The target was a WGR domain-containing protein: MTPHDGTAAHVRYEIRFQSLFHSGRGLSFPCDAHGRVRVDELSDRARHNFHQAQAMVGREYATPAVQLAELH

The starting antibody Fv had a heavy chain (HC) and a light chain (LC), each numbered sequentially: VH: QVQLVESGGGVVQPGRSLRLSCAASGFTISSFAMHWVRQAPGKGLEWVAVMNKSGSSTDYVDSVKGRFTISRDNSKNTLYLQMNRLRAEDTAVYYCARAVKIIDVLKNTPLGYAISVWGQGTTVTVSS VL: DIQMTQSPSSLSASVGDRVTITCRASQGINKNLGWYQQKPGKAPKRLIYAADSLESGVPSRFSGSGSGTEFTLTISSVQPEDFVTYYCLQNYGSKYTFGGGTKVEIK

Backbone model:
Amino acid sequence: MTPHDGTAAHVRYEIRFQSLFHSGRGLSFPCDAHGRVRVDELSDRARHNFHQAQAMVGREYATPAVQLAELH
Amino acid sequence: QVQLVESGGGVVQPGRSLRLSCAASGFTISSFAMHWVRQAPGKGLEWVAVMNKSGSSTDYVDSVKGRFTISRDNSKNTLYLQMNRLRAEDTAVYYCARAVKIIDVLKNTPLGYAISVWGQGTTVTVSS
Amino acid sequence: DIQMTQSPSSLSASVGDRVTITCRASQGINKNLGWYQQKPGKAPKRLIYAADSLESGVPSRFSGSGSGTEFTLTISSVQPEDFVTYYCLQNYGSKYTFGGGTKVEIK
């Protein structure tokens, strides 16, 4: 992954919900640099998973964090 | 690609009716809150109406309440604005617009529905 | 209803100037505010959402700030294509309100 693949408009962020119980597991969703998610632009499955993840912070997931999107 | 295309504008006499259409492509119209916004010649933008994504709730600027009705047909992926008892002050370019829900995850704060996509507009002229 | 007072209504600037446009809401609206640019004969284009989130594809010379009742759009070094009209829009609740607009003119 390269930081700033182009102009600021090409930088991609994601909000990560890291599992409290399963190292290396979690859920990620596209966001802006402020951790703001455009919920209606998510697929139906992703939107459902997003709401579930947010509801489970402190139970199944750690406090979410913004990170640069990984291109694997 | 996401696109909104308005149609149905024209020149009409005061007291008449027009129905504007907004055809959506690249997305499902019932997944978003949809708006009408207008701009009179040489003037600023004025918000006109909204329909929420379920279609259960609508709201209007006071100057058009009782005269304008926002509606949609999900099978045609099209938003409508029925404009009755038109007045000269309704003369404007009418834009249809899509809004998206924003959540600030770090602050756990909803930030409302922000207008993100606009059509090209259709012109309504109300004159004798 | 929430009124948006946008100022100034017009301003003159030279290329390279820092331009600041302000919107004031008649009640607290948190960060529920967007900034839009409109070129003559064109539909508006979103620059900023949620008060300070820069839209994809918008040059980094544009920035937004504010929360509650006072909001600012800043152009750090105005370019020839920026001499157009700008609007704020509050999206708090179901009724939306535009500011009156600011025309940025070349000096």

Every structure and outcome here was computed, and none was measured at the bench.

## Round 1: HC 103 and 104

Valine in place of HC Ile103, with asparagine in place of HC Asp104, greatly decreased the binder's predicted affinity. The valine still lay against target Val39 and Phe50, but the neutral asparagine could not keep the salt bridge to target Arg36. Hydrogen bonds to target Gln54 and Asp32 also disappeared. Losing the charge probably hurt, although the two changes were not separated.

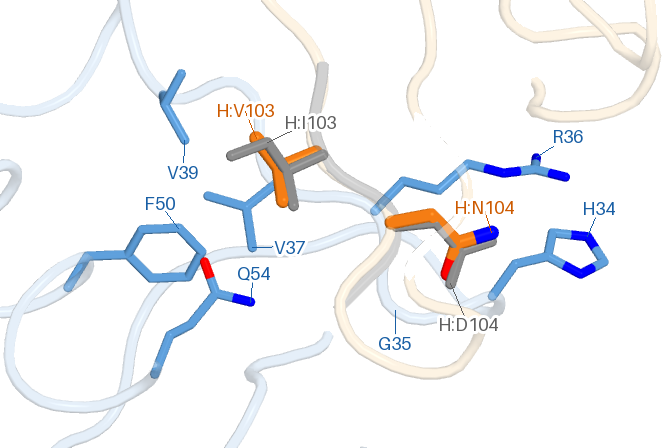
HC Val103 and Asn104 near target Arg36, Val39 and Phe50, with old side chains gray, new ones orange and target residues blue. The close-ups each come from a single predicted structure, whose polar contacts are dashed; the discussion ignores those that don't recur across predictions.

## Round 2: HC 101

Change: valine in place of HC Lys101. Predicted hold on the target: much looser. The backbone hydrogen bonds to target Val39 and Asp40 survived, and valine added packing against both, so the contacts did not explain the loss. Lysine may have better suited the nearby acidic surface.

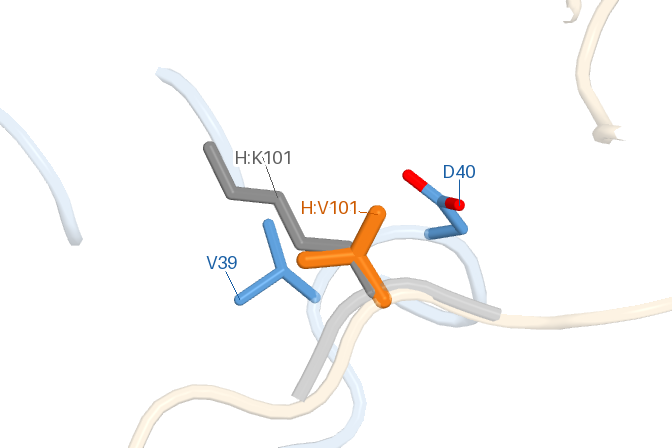
Valine in place of HC Lys101, beside target Val39 and Asp40.

## Round 3: HC 108

Aspartate in place of HC Asn108 strongly destabilized the modelled complex. The asparagine had hydrogen-bonded to target Gln54, whereas the variant could not be placed reliably. Aspartate is similar in size but charged and unable to donate a side-chain hydrogen bond, and either difference might have mattered.

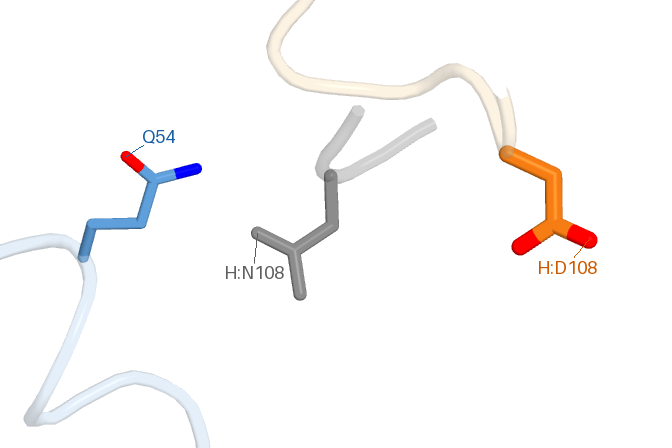
Aspartate in place of HC Asn108, laid onto the parent's pose near target Gln54.

## Round 4: HC 104

Putting glutamine in place of HC Asp104 was expected to make binding much weaker. Glutamine still rested against target Arg36 and gained a hydrogen bond to the backbone of target His34. However, the salt bridge was gone, as was the bond from HC Asn108 to target Gln54. As in round 1, a neutral amide seemed a poor substitute for the acid.

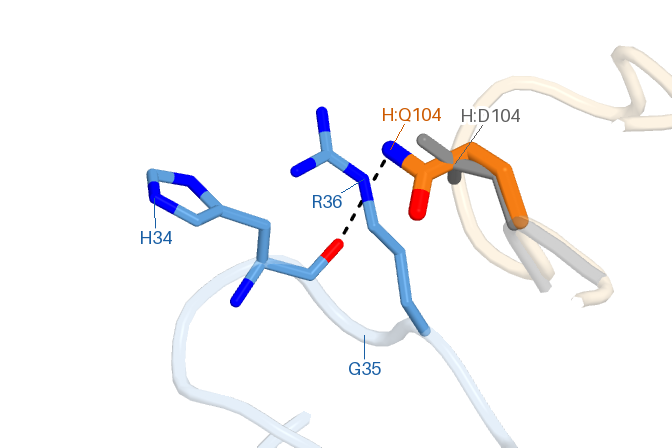
Glutamine in place of HC Asp104, with target His34, Gly35 and Arg36.

## Round 5: LC 52

The predicted affinity with tryptophan in place of LC Asp52 trailed far behind that of the parent sequence. The bulky ring lay against target His34 and Arg36, replacing a backbone hydrogen bond to the former and a salt bridge to the latter. HC Asp104 also lost its salt bridge to that arginine. Packing apparently could not make up for both charge pairs.

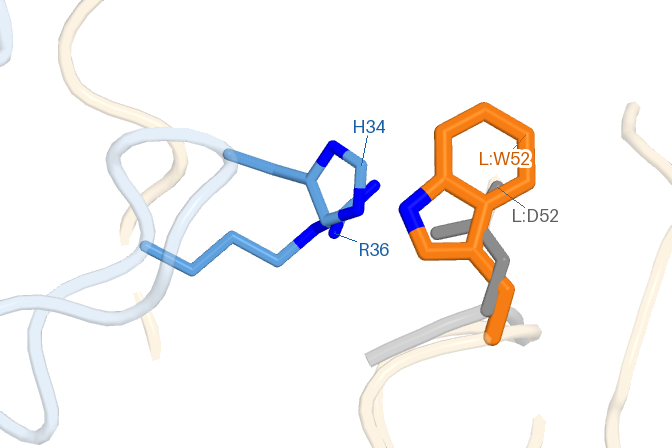
Tryptophan in place of LC Asp52, beside target His34 and Arg36.

## Round 6: HC 32 and 102

Asparagine in place of HC Phe32, with phenylalanine in place of HC Ile102, sharply decreased computed affinity. The original residues had leaned on target Asp40 and Arg38, respectively. No dependable pose emerged, leaving lost packing at HC 32 and crowding at HC 102 as possible causes.

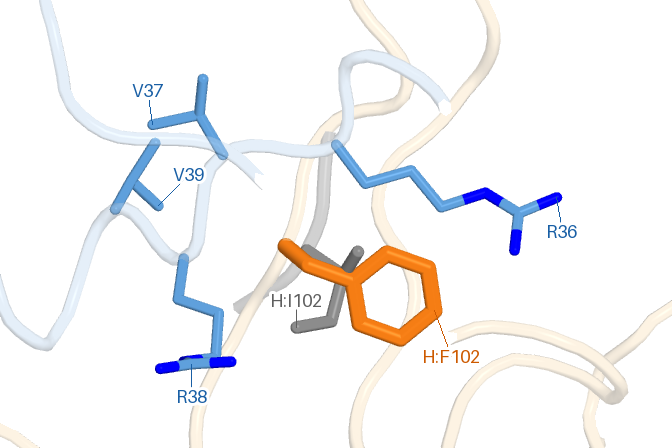
Phenylalanine in place of HC Ile102, alongside target Arg36 through Val39.

## Round 7: HC 102 and 114

Changes: valine in place of HC Ile102 and serine in place of HC Ala114. Predicted hold on the target: tighter. Isoleucine had packed against target Arg38, while valine only grazed target Arg36, Val37 and Arg38. Neither residue at HC 114 made lasting target contact, and HC Arg98 lost its salt bridge to target Glu41, so the contacts did not account for the gain. Both changes entered the parent sequence.

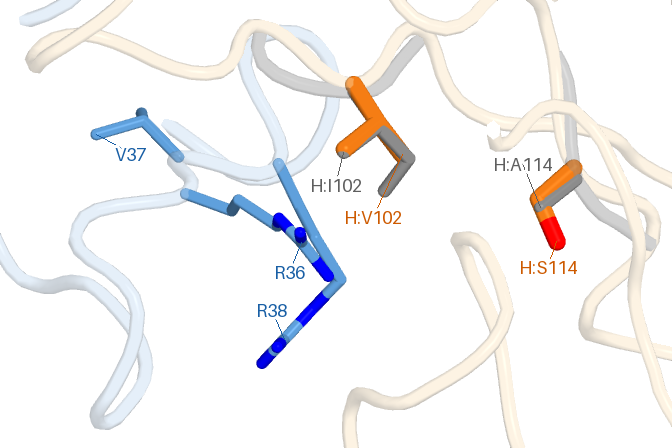
The changes to HC Val102 and Ser114, with target Arg36, Val37 and Arg38.

## Round 8: HC 106 and LC 53

Phenylalanine in place of HC Leu106, with glycine in place of LC Ser53, greatly destabilized the predicted complex. The ring kept leucine's contacts with target Ile15 and Val66 and also reached target Gly35 and Pro64. Glycine, lacking a hydroxyl, gave up serine's hydrogen bonds to target Asp32 and Arg36. Either change could have outweighed the gains, which included a salt bridge from LC Arg46 to target Glu41.

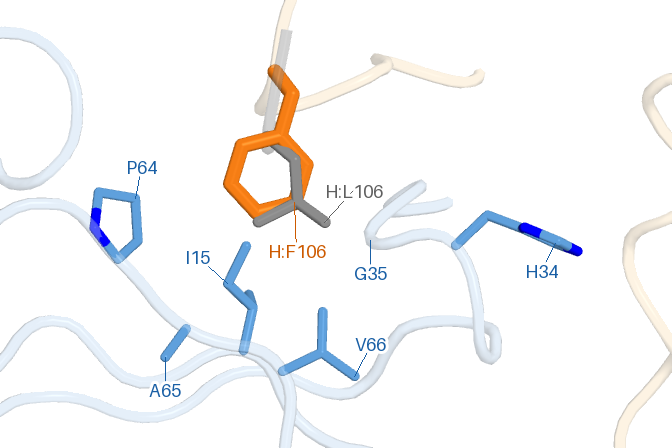
Phenylalanine in place of HC Leu106, among target Ile15, Gly35, Pro64 and Val66.

## Round 9: LC 49 and 53

Putting phenylalanine in place of LC Tyr49 and threonine in place of LC Ser53 was expected to make binding far weaker. Threonine preserved serine's hydrogen bonds, but phenylalanine lost tyrosine's bonds to target Asp32 and Arg38. The pose shifted, and LC Asp52 lost its backbone bond to target His34. The missing tyrosine hydroxyl was a plausible cause, though it was not tested alone.

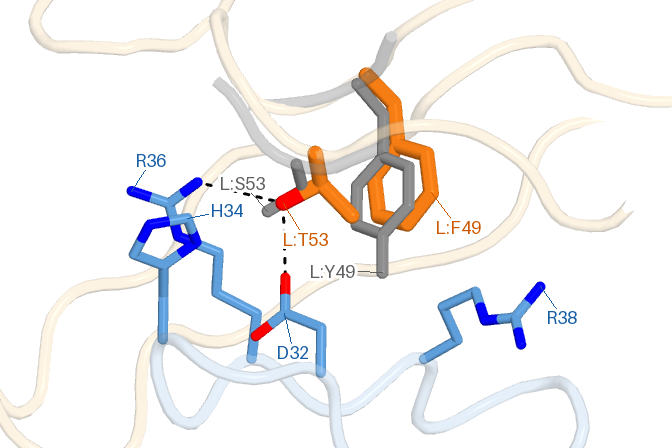
The changes to LC Phe49 and Thr53, near target Asp32, His34, Arg36 and Arg38.

## Round 10: HC 106

The computed affinity with phenylalanine in place of HC Leu106, now alone, fell far below that of the parent sequence. The ring again added contacts with target Gly35 and Pro64. Meanwhile, HC Val105 lost its packing against target Val37, and HC Asn108 lost its hydrogen bond to target Gln54. The extra bulk may have unseated its neighbors in the loop.

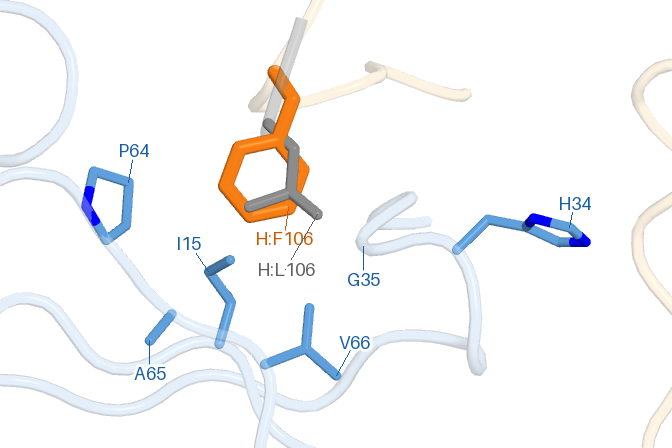
Phenylalanine in place of HC Leu106, near target Ile15, Pro64 and Val66.

## Round 11: HC 104 and 106

Lysine in place of HC Asp104, with phenylalanine in place of HC Leu106, greatly decreased predicted affinity. No trustworthy pose was found. Lysine would put a positive charge where aspartate had paired with target Arg36, but its share of the loss was unclear because the phenylalanine had already been costly alone.

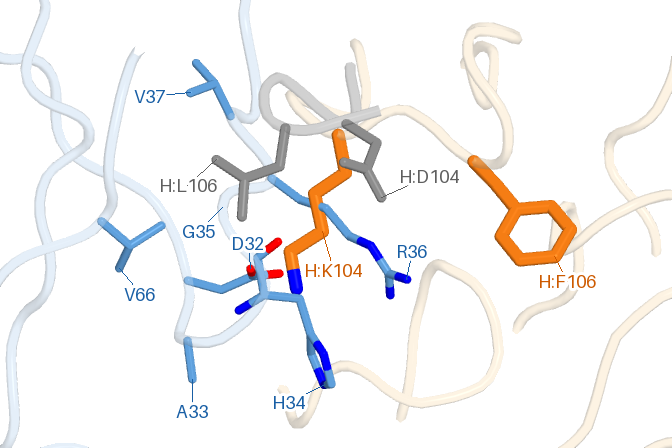
The changes to HC Lys104 and Phe106, laid onto the parent's pose near target Arg36 and Val66.

## Round 12: HC 106 and LC 50

Changes: tyrosine in place of HC Leu106 and aspartate in place of LC Ala50. Modelled hold on the target: far looser. Leucine had fitted against target Ile15 and Val66, while alanine had touched target Arg36 and bonded to it through the backbone. The variant's pose was uncertain, and either larger side chain might have crowded its site.

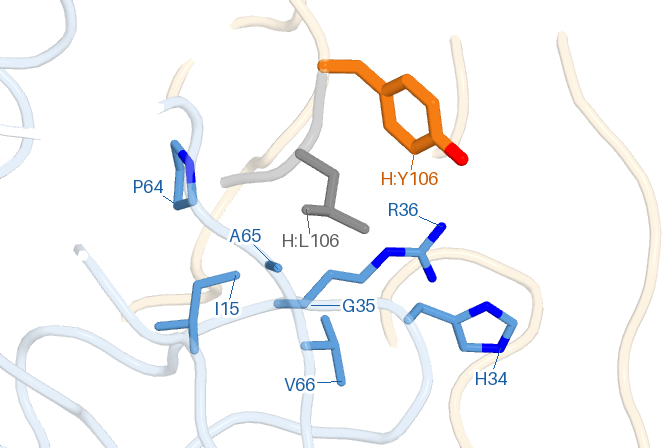
Tyrosine in place of HC Leu106, laid onto the parent's pose near target Ile15, Pro64 and Val66.

## Round 13: LC 96

Glutamine in place of LC Tyr96 stabilized the modelled complex. Neither side chain at this CDR-L3 position touched the target consistently, so the contacts offered no explanation. An indirect effect on chain pairing or loop support was possible. The change joined the parent sequence.

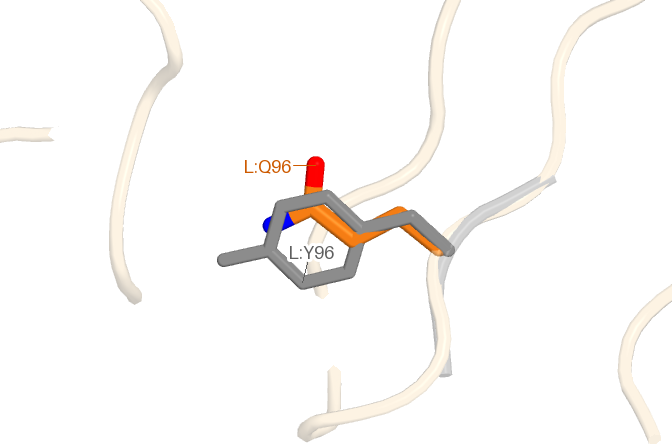
Glutamine in place of LC Tyr96, with no target residue close enough to draw.

## Round 14: HC 102 and LC 95

Putting isoleucine in place of HC Val102 and arginine in place of LC Lys95 was expected to leave binding about the same. Isoleucine regained its packing against target Arg38 as LC Tyr49 lost its own, and LC 95 still made no steady target contact. This hinted that valine was not essential to the gain in round 7, though neither round isolated it. The parent sequence was kept.

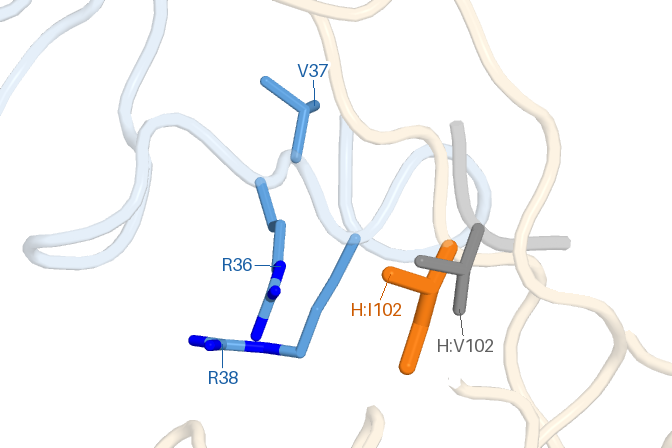
Isoleucine in place of HC Val102, beside target Arg36, Val37 and Arg38.

## Round 15: HC 99 and LC 52

The predicted affinity with tyrosine in place of HC Ala99 and asparagine in place of LC Asp52 trailed that of the parent sequence by a wide margin. Tyrosine, like alanine, only brushed target Asp40. Asparagine reduced the salt bridge with target Arg36 to a hydrogen bond, while LC Glu55 gained a bridge to target Arg38. The lost charge echoed round 5, but tyrosine's bulk could also have contributed.

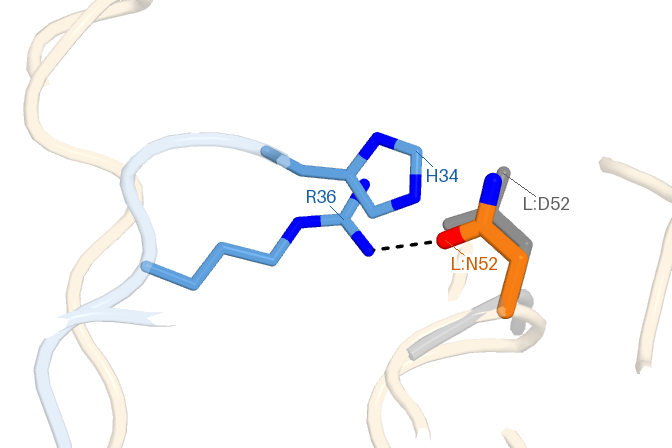
Asparagine in place of LC Asp52, beside target His34 and Arg36.

## Round 16: HC 113 and LC 49

Glutamate in place of HC Tyr113, with glutamine in place of LC Tyr49, steeply decreased computed affinity. Glutamate brought a like charge near target Asp40, which the tyrosine had only skimmed. Glutamine lost the hydrogen bonds to target Asp32 and Arg38, and neighboring LC bonds to target His34 and Arg36 also vanished. Repulsion and a weakened polar network may both have contributed.

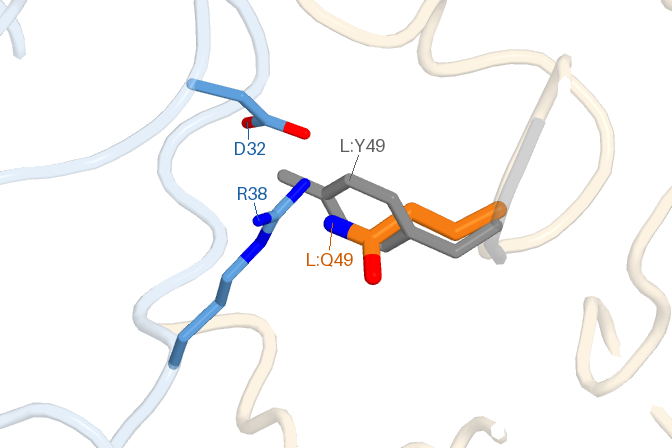
Glutamine in place of LC Tyr49, near target Asp32 and Arg38.

## What the predictions favored

The best design came from round 13 and was predicted to bind far better than the start. It carried valine in place of HC Ile102, serine in place of HC Ala114 and glutamine in place of LC Tyr96.

Final sequence: VH: QVQLVESGGGVVQPGRSLRLSCAASGFTISSFAMHWVRQAPGKGLEWVAVMNKSGSSTDYVDSVKGRFTISRDNSKNTLYLQMNRLRAEDTAVYYCARAVKVIDVLKNTPLGYSISVWGQGTTVTVSS VL: DIQMTQSPSSLSASVGDRVTITCRASQGINKNLGWYQQKPGKAPKRLIYAADSLESGVPSRFSGSGSGTEFTLTISSVQPEDFVTYYCLQNYGSKQTFGGGTKVEIK

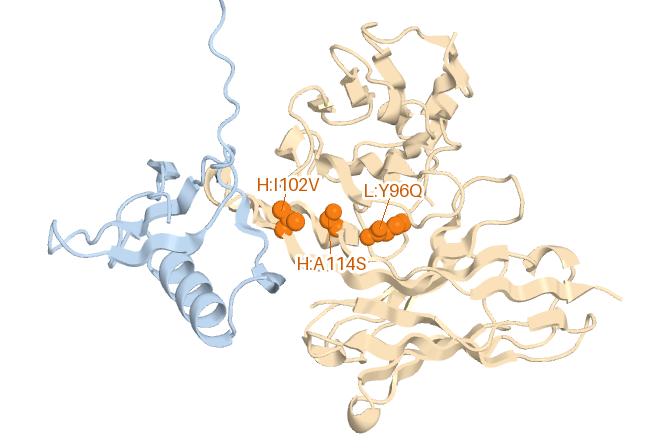
The final complex, with the target pale blue, the binder pale orange and side chains that differ from the start as orange spheres.

The predictions favored a CDR-H3 that paired its backbone with the target's, through HC Lys101, Ile103 and Val105 opposite target Val39, Val37 and Gly35. Aliphatic side chains at HC 103, 105 and 106 covered the hydrophobic patch that included target Ile15, Phe17, Phe50 and Val66. The predictions also favored aspartates at HC 104 and LC 52 around target Arg36, lysine over valine at HC 101, and a neutral amide at HC 108. Tyrosine at LC 49 and serine at LC 53 supplied hydrogen bonds to target Asp32 and the nearby arginines, although they were changed only alongside other residues.

The changes to avoid, by these predictions, were removing either aspartate, placing an aromatic ring at HC 106 and, less certainly, adding an acid near target Asp40. Extra contacts did not guarantee improvement. Both predicted gains left the core residues intact and introduced side chains with little or no target contact.